Q: An arginine stands out on this target: it sits on a helix, and several binder residues crowd around it. What are the two molecules?

A: The target is a NIPSNAP family containing protein from Streptomyces, and the sequence shown may be only one of its domains. The binder is a nanobody. Both the structures and every stated effect on binding come from computer prediction, not from laboratory measurement. Numbering simply runs along each chain as shown.

Target sequence: MITCVVEYTIDAAKIDAFERFAERWMTLVEEHGGTHHGYFLPAEGASDKALALFSFPSLAAYERYRELFGRHPDFVAADRIRDDSGCVLRYERTFMRPLLPRRD

Starting binder: EVQLQASGGGLVQPGGSLRLSCAASGITFSNTMFSWYRQAPGKQREVVATITQSGSTAYQDSVEGRFTISRDMAKNTVYLQMNSLKPEDTAVYFCNALDESGRYPDYWGQGTQVTVSS

The predicted pose of the binder on its target:
Amino acid sequence: MITCVVEYTIDAAKIDAFERFAERWMTLVEEHGGTHHGYFLPAEGASDKALALFSFPSLAAYERYRELFGRHPDFVAADRIRDDSGCVLRYERTFMRPLLPRRD
Amino acid sequence: EVQLQASGGGLVQPGGSLRLSCAASGITFSNTMFSWYRQAPGKQREVVATITQSGSTAYQDSVEGRFTISRDMAKNTVYLQMNSLKPEDTAVYFCNALDESGRYPDYWGQGTQVTVSS
Repeated sequence: MITCVVEYTIDAAKIDAFERFAERWMTLVEEHGGTHHGYFLPAEGASDKALALFSFPSLAAYERYRELFGRHPDFVAADRIRDDSGCVLRYERTFMRPLLPRRD
Repeated sequence: EVQLQASGGGLVQPGGSLRLSCAASGITFSNTMFSWYRQAPGKQREVVATITQSGSTAYQDSVEGRFTISRDMAKNTVYLQMNSLKPEDTAVYFCNALDESGRYPDYWGQGTQVTVSS
């Protein structure tokens, strides 16, 4: 299992558009083989930083999801929210190994 | 225009090593996630290794510990160091770039043949 951590630098004046983008993207990840752990938005501290965390069972599963970028209509529509508003100024992706609480 | 040029393939004996290179132009290298794929005859293309903008890496289980993806930001080049090669690694290897700005689809280079046989 791999966890993707996305660090965003956002335009704080456009937080409402970022939230709409994030809501669409959480659904897309869940629909296409991933588990989304949520978006984490500015509260105290830097006003322009956000995080998203989601996991896939393997790199191969992640790549099947990534193949839809720029092609699948729902992904294109979600990207249009970001592009038309300019709410995301930059983002970086990191793969991490999850260490999660044990649950039954 | 985005261009990816893969090179470094060849014929090697089992247990040998090769280093593949992918030179990239026409993209913002620091904002781009790169992957190596391979395709053996009669099989579907499969992801082998990925390096993100932050430099983090992920590998297919069958190559983890043997293959290393890396990059040189000054040369705009991504590498795949392949050690302990097996006949099962025989394939055409492709580099792939995804610019996560969302303005472009992913990009594919031409492949380079790797053959592992005695």

Q: Which arginine is it, and what surrounds it at the start?

A: Target Arg66. Binder Met33 in CDR1 and Leu98 in CDR3 lie against it, while framework Tyr37 and CDR3 Asn96 hydrogen-bond to it. Nearby, CDR2 runs along a target strand: Thr52, Ser54 and Ser56 hydrogen-bond to the backbone of target Arg93 and Phe95. Binder Glu100 in CDR3 forms a salt bridge with target Arg93. This starting binder is the first reference.

Q: The first trial pairs Leu98Phe with Asp99Tyr, both in CDR3. Leu98 rests on target Arg66, and Asp99 has no lasting contact with the target. How does the double variant stack up against the reference on binding?

A: Far ahead of it, by prediction. Phe98 keeps Arg66 and adds target Phe69, while Tyr99 still finds no steady partner. An aromatic ring probably suits this arginine and phenylalanine pair, though the two swaps arrive together and the credit can't be divided yet. Both are carried forward.

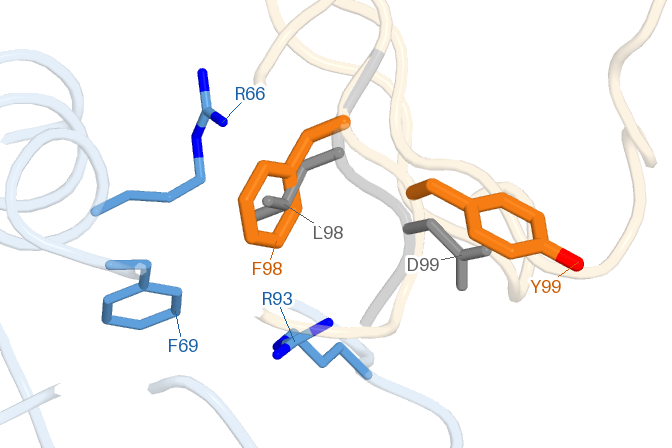
Leu98Phe and Asp99Tyr near target Arg66, Phe69 and Arg93, with the old side chains gray, the new ones orange and the target's residues blue. The close-ups each come from a single predicted structure, whose polar contacts are dashed; the description keeps to bonds found in a majority of the models.

Q: Next is Gly102Arg, also in CDR3. Gly102 only comes near target Gly70 and Asp79. If this variant were built, would it beat the reference at binding the target?

A: Probably not; the two are predicted to be about even. Arg102 forms a salt bridge with target Asp83, but the neighboring binder Arg103 gives up its own contact with that same aspartate. One positive charge seems to replace another, which may be why little changes. The reference stays as it was.

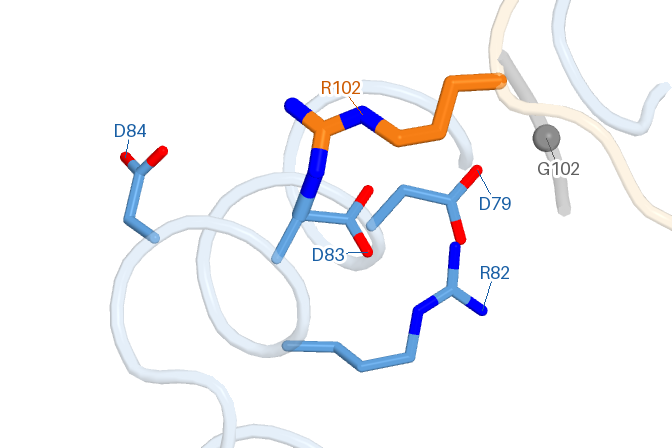
Gly102Arg near target Asp79, Arg82, Asp83 and Asp84.

Q: Now Gly102Arg comes with Gln53Ser in CDR2. Gln53 makes only slight contact with target Tyr91, Glu92 and Arg93. Does the pair improve binding to the target?

A: No, it is predicted to be roughly neutral. Ser53 stays close to Glu92 and Arg93 without a firm hold, and this time Arg102 settles on nothing. Neither position gains or loses a strong contact, which fits the flat result. The reference is unchanged.

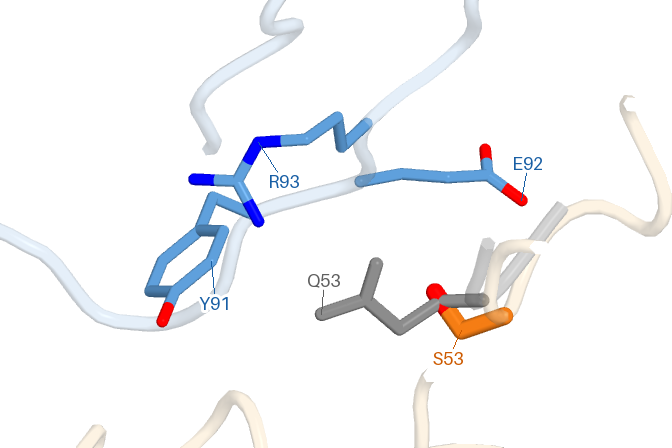
Gln53Ser near target Tyr91, Glu92 and Arg93.

Q: The following trial joins Ser101Met and Gly102Asn in CDR3. Ser101 lies loosely near target Asp83 and Tyr91, and Gly102 is the same lightly placed glycine as before. Is binding increased, decreased or unchanged?

A: Increased, according to the prediction. Met101 now lies against target Tyr91, and binder Pro105 comes to rest on target Phe69. Asn102 has no steady contact, and Arg103 loses its salt bridge with Asp83. The larger nonpolar side chain at 101 may help by covering Tyr91, but no trial separates it from Asn102. Both swaps join the reference.

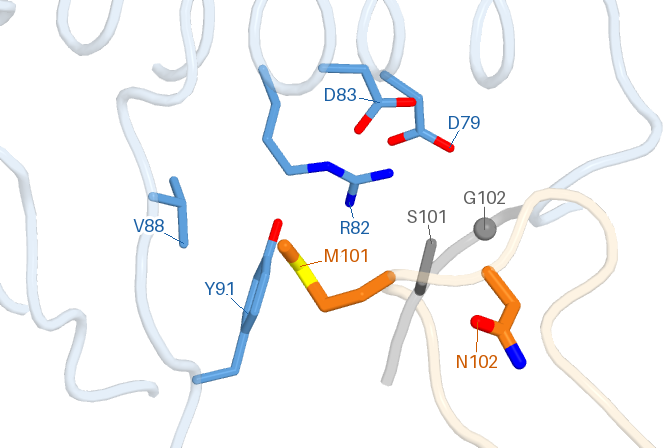
Ser101Met and Gly102Asn near target Asp79, Arg82, Asp83, Val88 and Tyr91.

Q: Phe98Ile returns to CDR3. Phe98 touches target Arg66 and Phe69. How does the variant compare with the reference on binding?

A: Far behind it in the prediction. Ile98 still meets Arg66 but no longer reaches Phe69. Binder Asn96 also loses its hydrogen bond to Arg66, and Glu100 its contact with Phe69. Ile is greasy but not aromatic, so greasiness alone is probably not enough here. The swap is dropped.

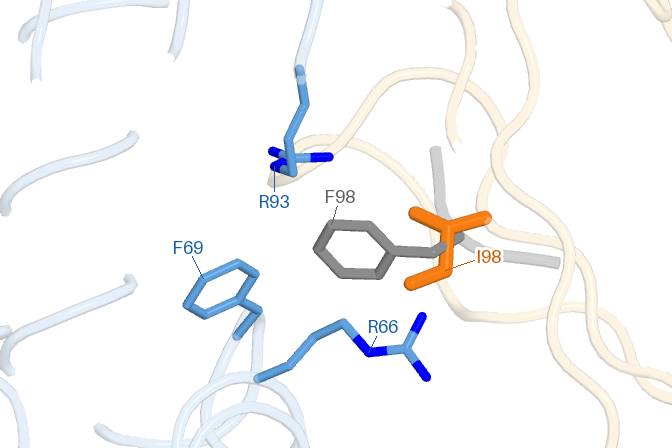
Phe98Ile near target Arg66, Phe69 and Arg93.

Q: Then two CDR3 swaps together, Asn96Leu and Glu100His. Asn96 hydrogen-bonds to target Arg66. Glu100 touches target Phe69 and Tyr91, hydrogen-bonds to Tyr91, pairs with Arg93 in a salt bridge, and uses its backbone to hydrogen-bond to Arg82. Assuming this variant were built, would it beat the reference?

A: Probably not; it is expected to fall short. Leu96 merely comes near Arg66, and His100 keeps only the hydrogen bond to Tyr91. Losing a polar partner for one arginine and a negative charge for another is a likely cause, though the share of each swap is unknown. Neither is kept.

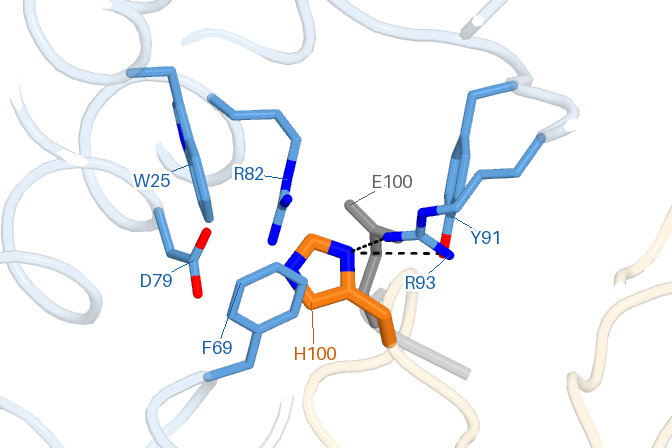
Glu100His near target Trp25, Phe69, Asp79, Arg82, Tyr91 and Arg93.

Q: Ser54Leu moves to CDR2. Ser54 rests on target Glu92, its side chain hydrogen-bonds to Thr94 and to the backbone of Arg93, and its own backbone bonds to Arg93's backbone as well. Does the swap improve binding?

A: No, the model has it making binding worse. Leu54 still rests on Glu92, but all those hydrogen bonds are gone. In CDR3, Glu100 and Pro105 also lose target Phe69. Leucine's side chain cannot hydrogen-bond, which probably matters beside a strand that offers polar partners. Ser54 stays in the reference.

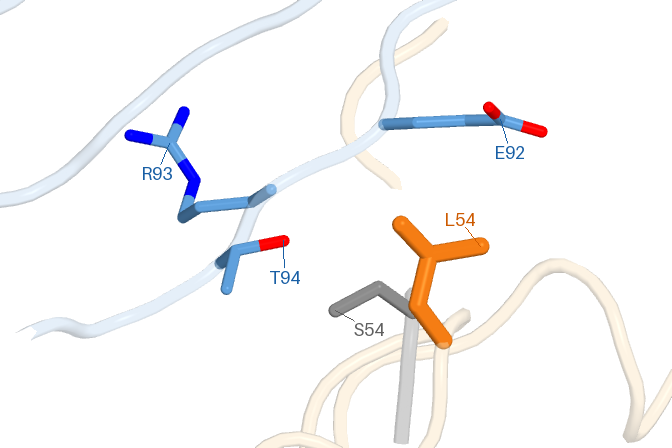
Ser54Leu near target Glu92, Arg93 and Thr94.

Q: Next, Thr52Tyr in CDR2 is combined with Phe98Glu in CDR3. Thr52 touches target Arg93 and Phe95 and hydrogen-bonds to the backbone of Arg93; Phe98 covers Arg66 and Phe69. Would you class the effect on binding as increased, decreased or unchanged?

A: Decreased, and by a large margin in the prediction. The model finds no placement it trusts for this variant, so there are no new contacts to interpret. A bulky ring replacing a small threonine, and a charge replacing an aromatic ring, are both plausible troubles, but they can't be told apart. The reference stands.

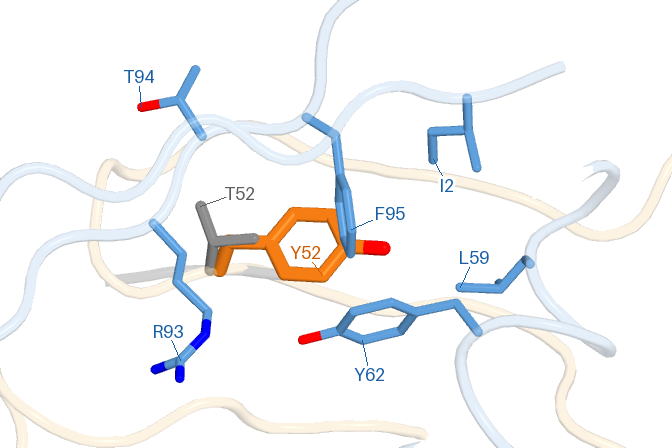
Thr52Tyr laid onto the earlier design's pose, near target Ile2, Leu59, Tyr62, Arg93, Thr94 and Phe95.

Q: Asn96Thr and Phe98Ala are tried together in CDR3. Asn96 hydrogen-bonds to target Arg66, and Phe98 rests on Arg66 and Phe69. How does this pair stack up against the reference?

A: Well behind it, by prediction. Again no reliable placement emerges, so the new contacts can't be read. Alanine is too small to cover what phenylalanine covers, which is a reasonable suspect, but Asn96Thr may contribute too. Both are set aside.

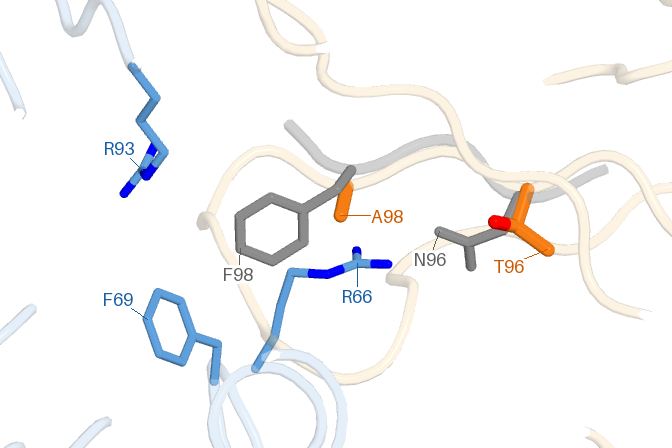
Asn96Thr and Phe98Ala laid onto the earlier design's pose, near target Arg66, Phe69 and Arg93.

Q: Tyr104Gly comes next, still in CDR3. Tyr104 makes just a light approach to target Gly70. Would this variant, if built, beat the reference at binding?

A: Probably not; the prediction places it behind. Gly104 has no steady contact, and neighboring Pro105 loses target Phe69. Two gains appear elsewhere: Gln53 hydrogen-bonds to the backbone of target Tyr91, and Arg103 forms a salt bridge with Asp83. They evidently don't compensate. Glycine may leave the loop too flexible, but the contacts alone don't prove it. Tyr104 remains.

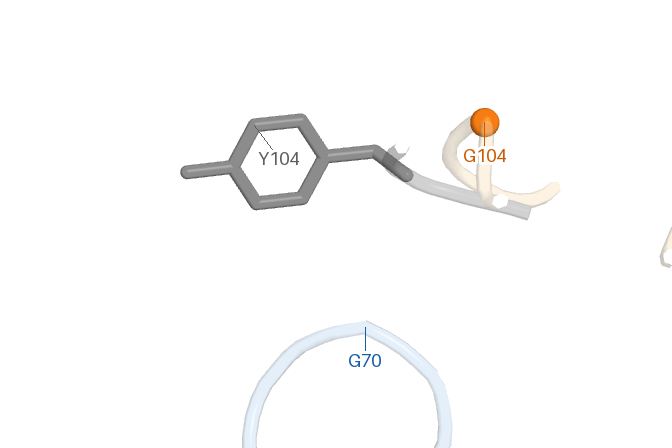
Tyr104Gly near target Gly70.

Q: Now Ser30Thr in CDR1 with Glu100Asn in CDR3. Ser30 is only near target Arg90, while Glu100 has its salt bridge with Arg93 and its contacts with Phe69, Tyr91 and Arg82. Does this pair improve binding to the target?

A: No, it is predicted to make binding much worse. The model offers no dependable placement, so the contacts can't explain how. Asparagine is polar but lacks glutamate's negative charge, so losing the pairing with Arg93 is a likely factor, with Ser30Thr's part unresolved. The reference is unchanged.

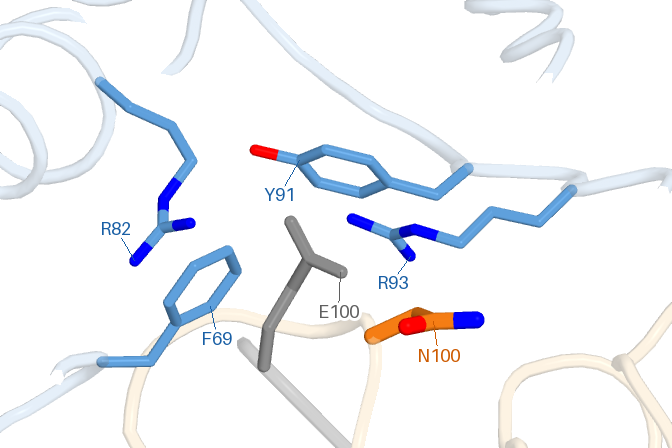
Glu100Asn laid onto the earlier design's pose, near target Phe69, Arg82, Tyr91 and Arg93.

Q: Asp106Asn, late in CDR3, is a single swap. Asp106 forms a salt bridge with target Arg71. Is binding increased, decreased or unchanged?

A: Increased, in the model's estimate. Asn106 gives up Arg71 and hydrogen-bonds to target Arg66 instead, and binder Met33 now also touches Arg93. Why this outweighs a lost salt bridge isn't clear from the contacts; a neutral polar side chain may simply suit this spot better. Asn106 is carried forward.

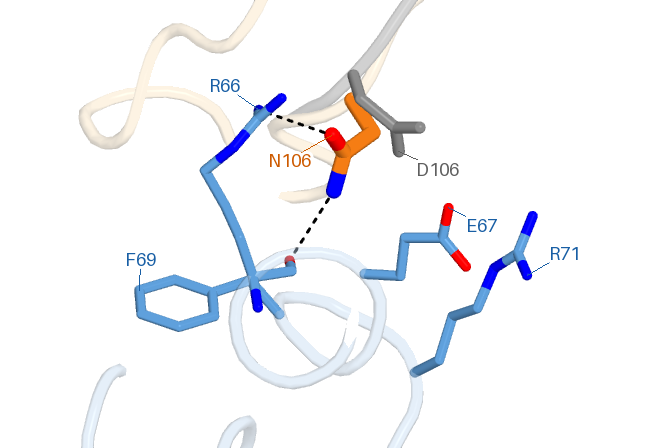
Asp106Asn near target Arg66, Glu67, Phe69 and Arg71.

Q: The next trial takes Asn106 back to aspartate, Asn106Asp, and adds Gln53Ser in CDR2. Asn106 hydrogen-bonds to target Arg66; Gln53 now rests on Glu92 and hydrogen-bonds to the backbone of Arg93. How does the variant compare with the reference?

A: Behind it, by prediction. Asp106 forms a salt bridge with Arg66, and Ser53 keeps the bond to Arg93's backbone but not the contact with Glu92. Elsewhere, Ser35 loses its hydrogen bond to Arg66 and Thr50 its bond to target Glu63. The result agrees with a preference for neutral Asn106, but Gln53Ser may share the blame. Neither swap is kept.

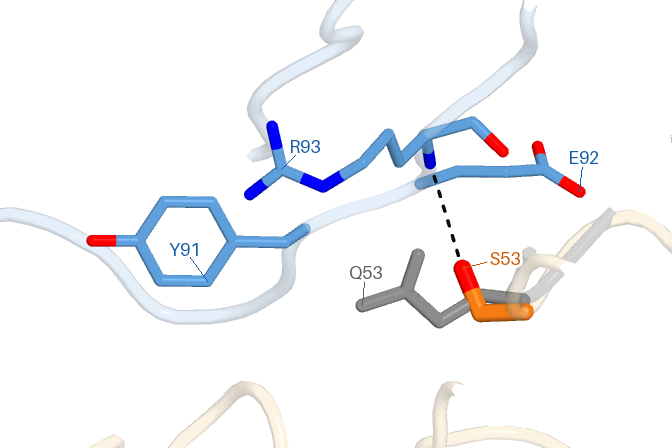
Gln53Ser near target Tyr91, Glu92 and Arg93.

Q: Phe98Asp puts a negative charge where Phe98 meets target Arg66 and Phe69. If built, would it beat the reference?

A: Probably not; it is predicted to fall far short. Asp98 does gain salt bridges with both Arg66 and Arg93, yet it loses Phe69, and the hydrogen bonds from Ser35 to Arg66 and Thr50 to Glu63 disappear. Here the added charge pairing apparently can't replace the aromatic ring. Phe98 stays.

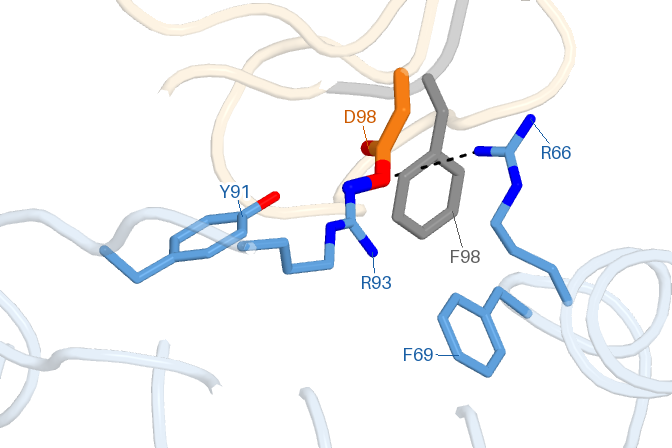
Phe98Asp near target Arg66, Phe69, Tyr91 and Arg93.

Q: Phe98Leu restores the starting residue at that position, alone. Phe98 still covers target Arg66 and Phe69. Does the swap improve binding?

A: No, it is predicted to make binding much worse. Leu98 touches the same two target residues, so its own contacts don't explain the size of the drop. Met33 does lose Arg93, and Ser35 its hydrogen bond to Arg66. The missing aromatic ring is the likeliest reason. The reference keeps Phe98.

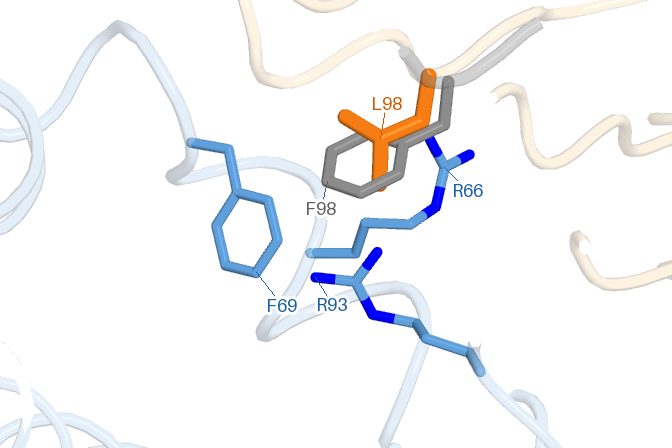
Phe98Leu near target Arg66, Phe69 and Arg93.

Q: Met33Glu shifts to CDR1. Met33 lies against target Tyr62, Arg66 and Arg93. Should its effect on binding be called increased, decreased or unchanged?

A: Increased, as predicted. Glu33 stays against Tyr62, hydrogen-bonds to it, and forms salt bridges with both Arg66 and Arg93. In CDR2, Gln53 also gains a hydrogen bond to Tyr91. A negative charge between two arginines is a natural match, and a likely reason. Glu33 joins the reference.

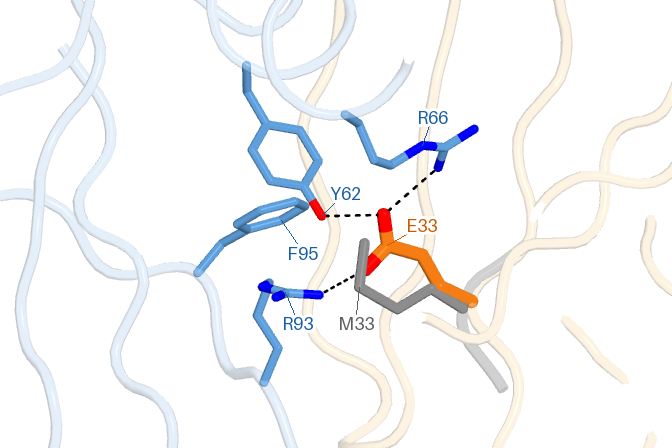
Met33Glu near target Tyr62, Arg66, Arg93 and Phe95.

Q: Pro105Gly is next, in CDR3. Pro105 rests on target Phe69 and Gly70. How does this variant stack up against the reference on binding?

A: Behind it, by prediction. Gly105 touches nothing steadily. Tyr104 moves onto Phe69 and Gly70 in its place, but Ser35 and Asn106 both lose their hydrogen bonds to Arg66. Glycine lacks proline's nonpolar surface and stiffness, which may unsettle the loop. Pro105 stays.

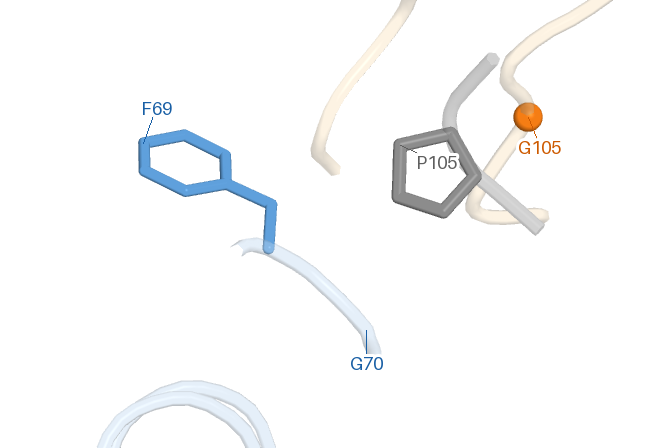
Pro105Gly near target Phe69 and Gly70.

Q: Which design is best overall, then?

A: The reference carrying Met33Glu, Leu98Phe, Asp99Tyr, Ser101Met, Gly102Asn and Asp106Asn. It is predicted to bind far better than the starting binder, though whether it binds in reality is unknown.

Best design: EVQLQASGGGLVQPGGSLRLSCAASGITFSNTEFSWYRQAPGKQREVVATITQSGSTAYQDSVEGRFTISRDMAKNTVYLQMNSLKPEDTAVYFCNAFYEMNRYPNYWGQGTQVTVSS

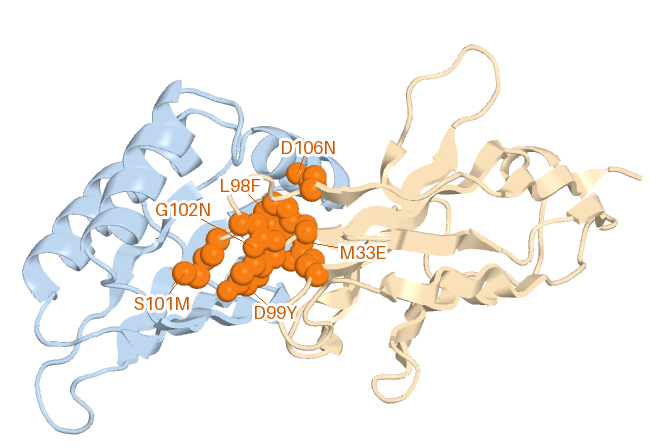
The whole final complex, with the target pale blue, the binder pale orange, and the side chains that differ from the start shown as orange spheres.

Q: What does this target want from a binder?

A: The predictions favor an aromatic ring at binder position 98, over target Arg66 and Phe69. This is the firmest lesson: isoleucine, leucine and aspartate each fail badly there on their own, and glutamate and alanine fail in company.

They also favor negative charge aimed at the target's arginines, but only in the right places. Glu33 helps between Arg66 and Arg93. Glu100 appears valuable beside Arg93, though both of its replacements were tried with a second swap. At 98 an acid does not work, and at 106 neutral asparagine is preferred to aspartate.

Along the target strand from Arg93 to Phe95, CDR2 does best with small polar side chains that can hydrogen-bond. Ser54 is supported by a single swap; Thr52 is less certain, since its only replacement came with a change at 98. Near Phe69 and Gly70, the predictions favor keeping Pro105, and Tyr104 beside it, over glycine.

Some points stay open. Met101 covers target Tyr91, but its benefit is not separated from that of Asn102. Asn96 bonds to Arg66, yet it was never changed alone. Gln53Ser looks neutral in one pairing and accompanies a loss in another.

What to avoid, then, is trading the ring at 98 for anything tried so far, putting a greasy side chain at 54, or placing glycine at 104 or 105.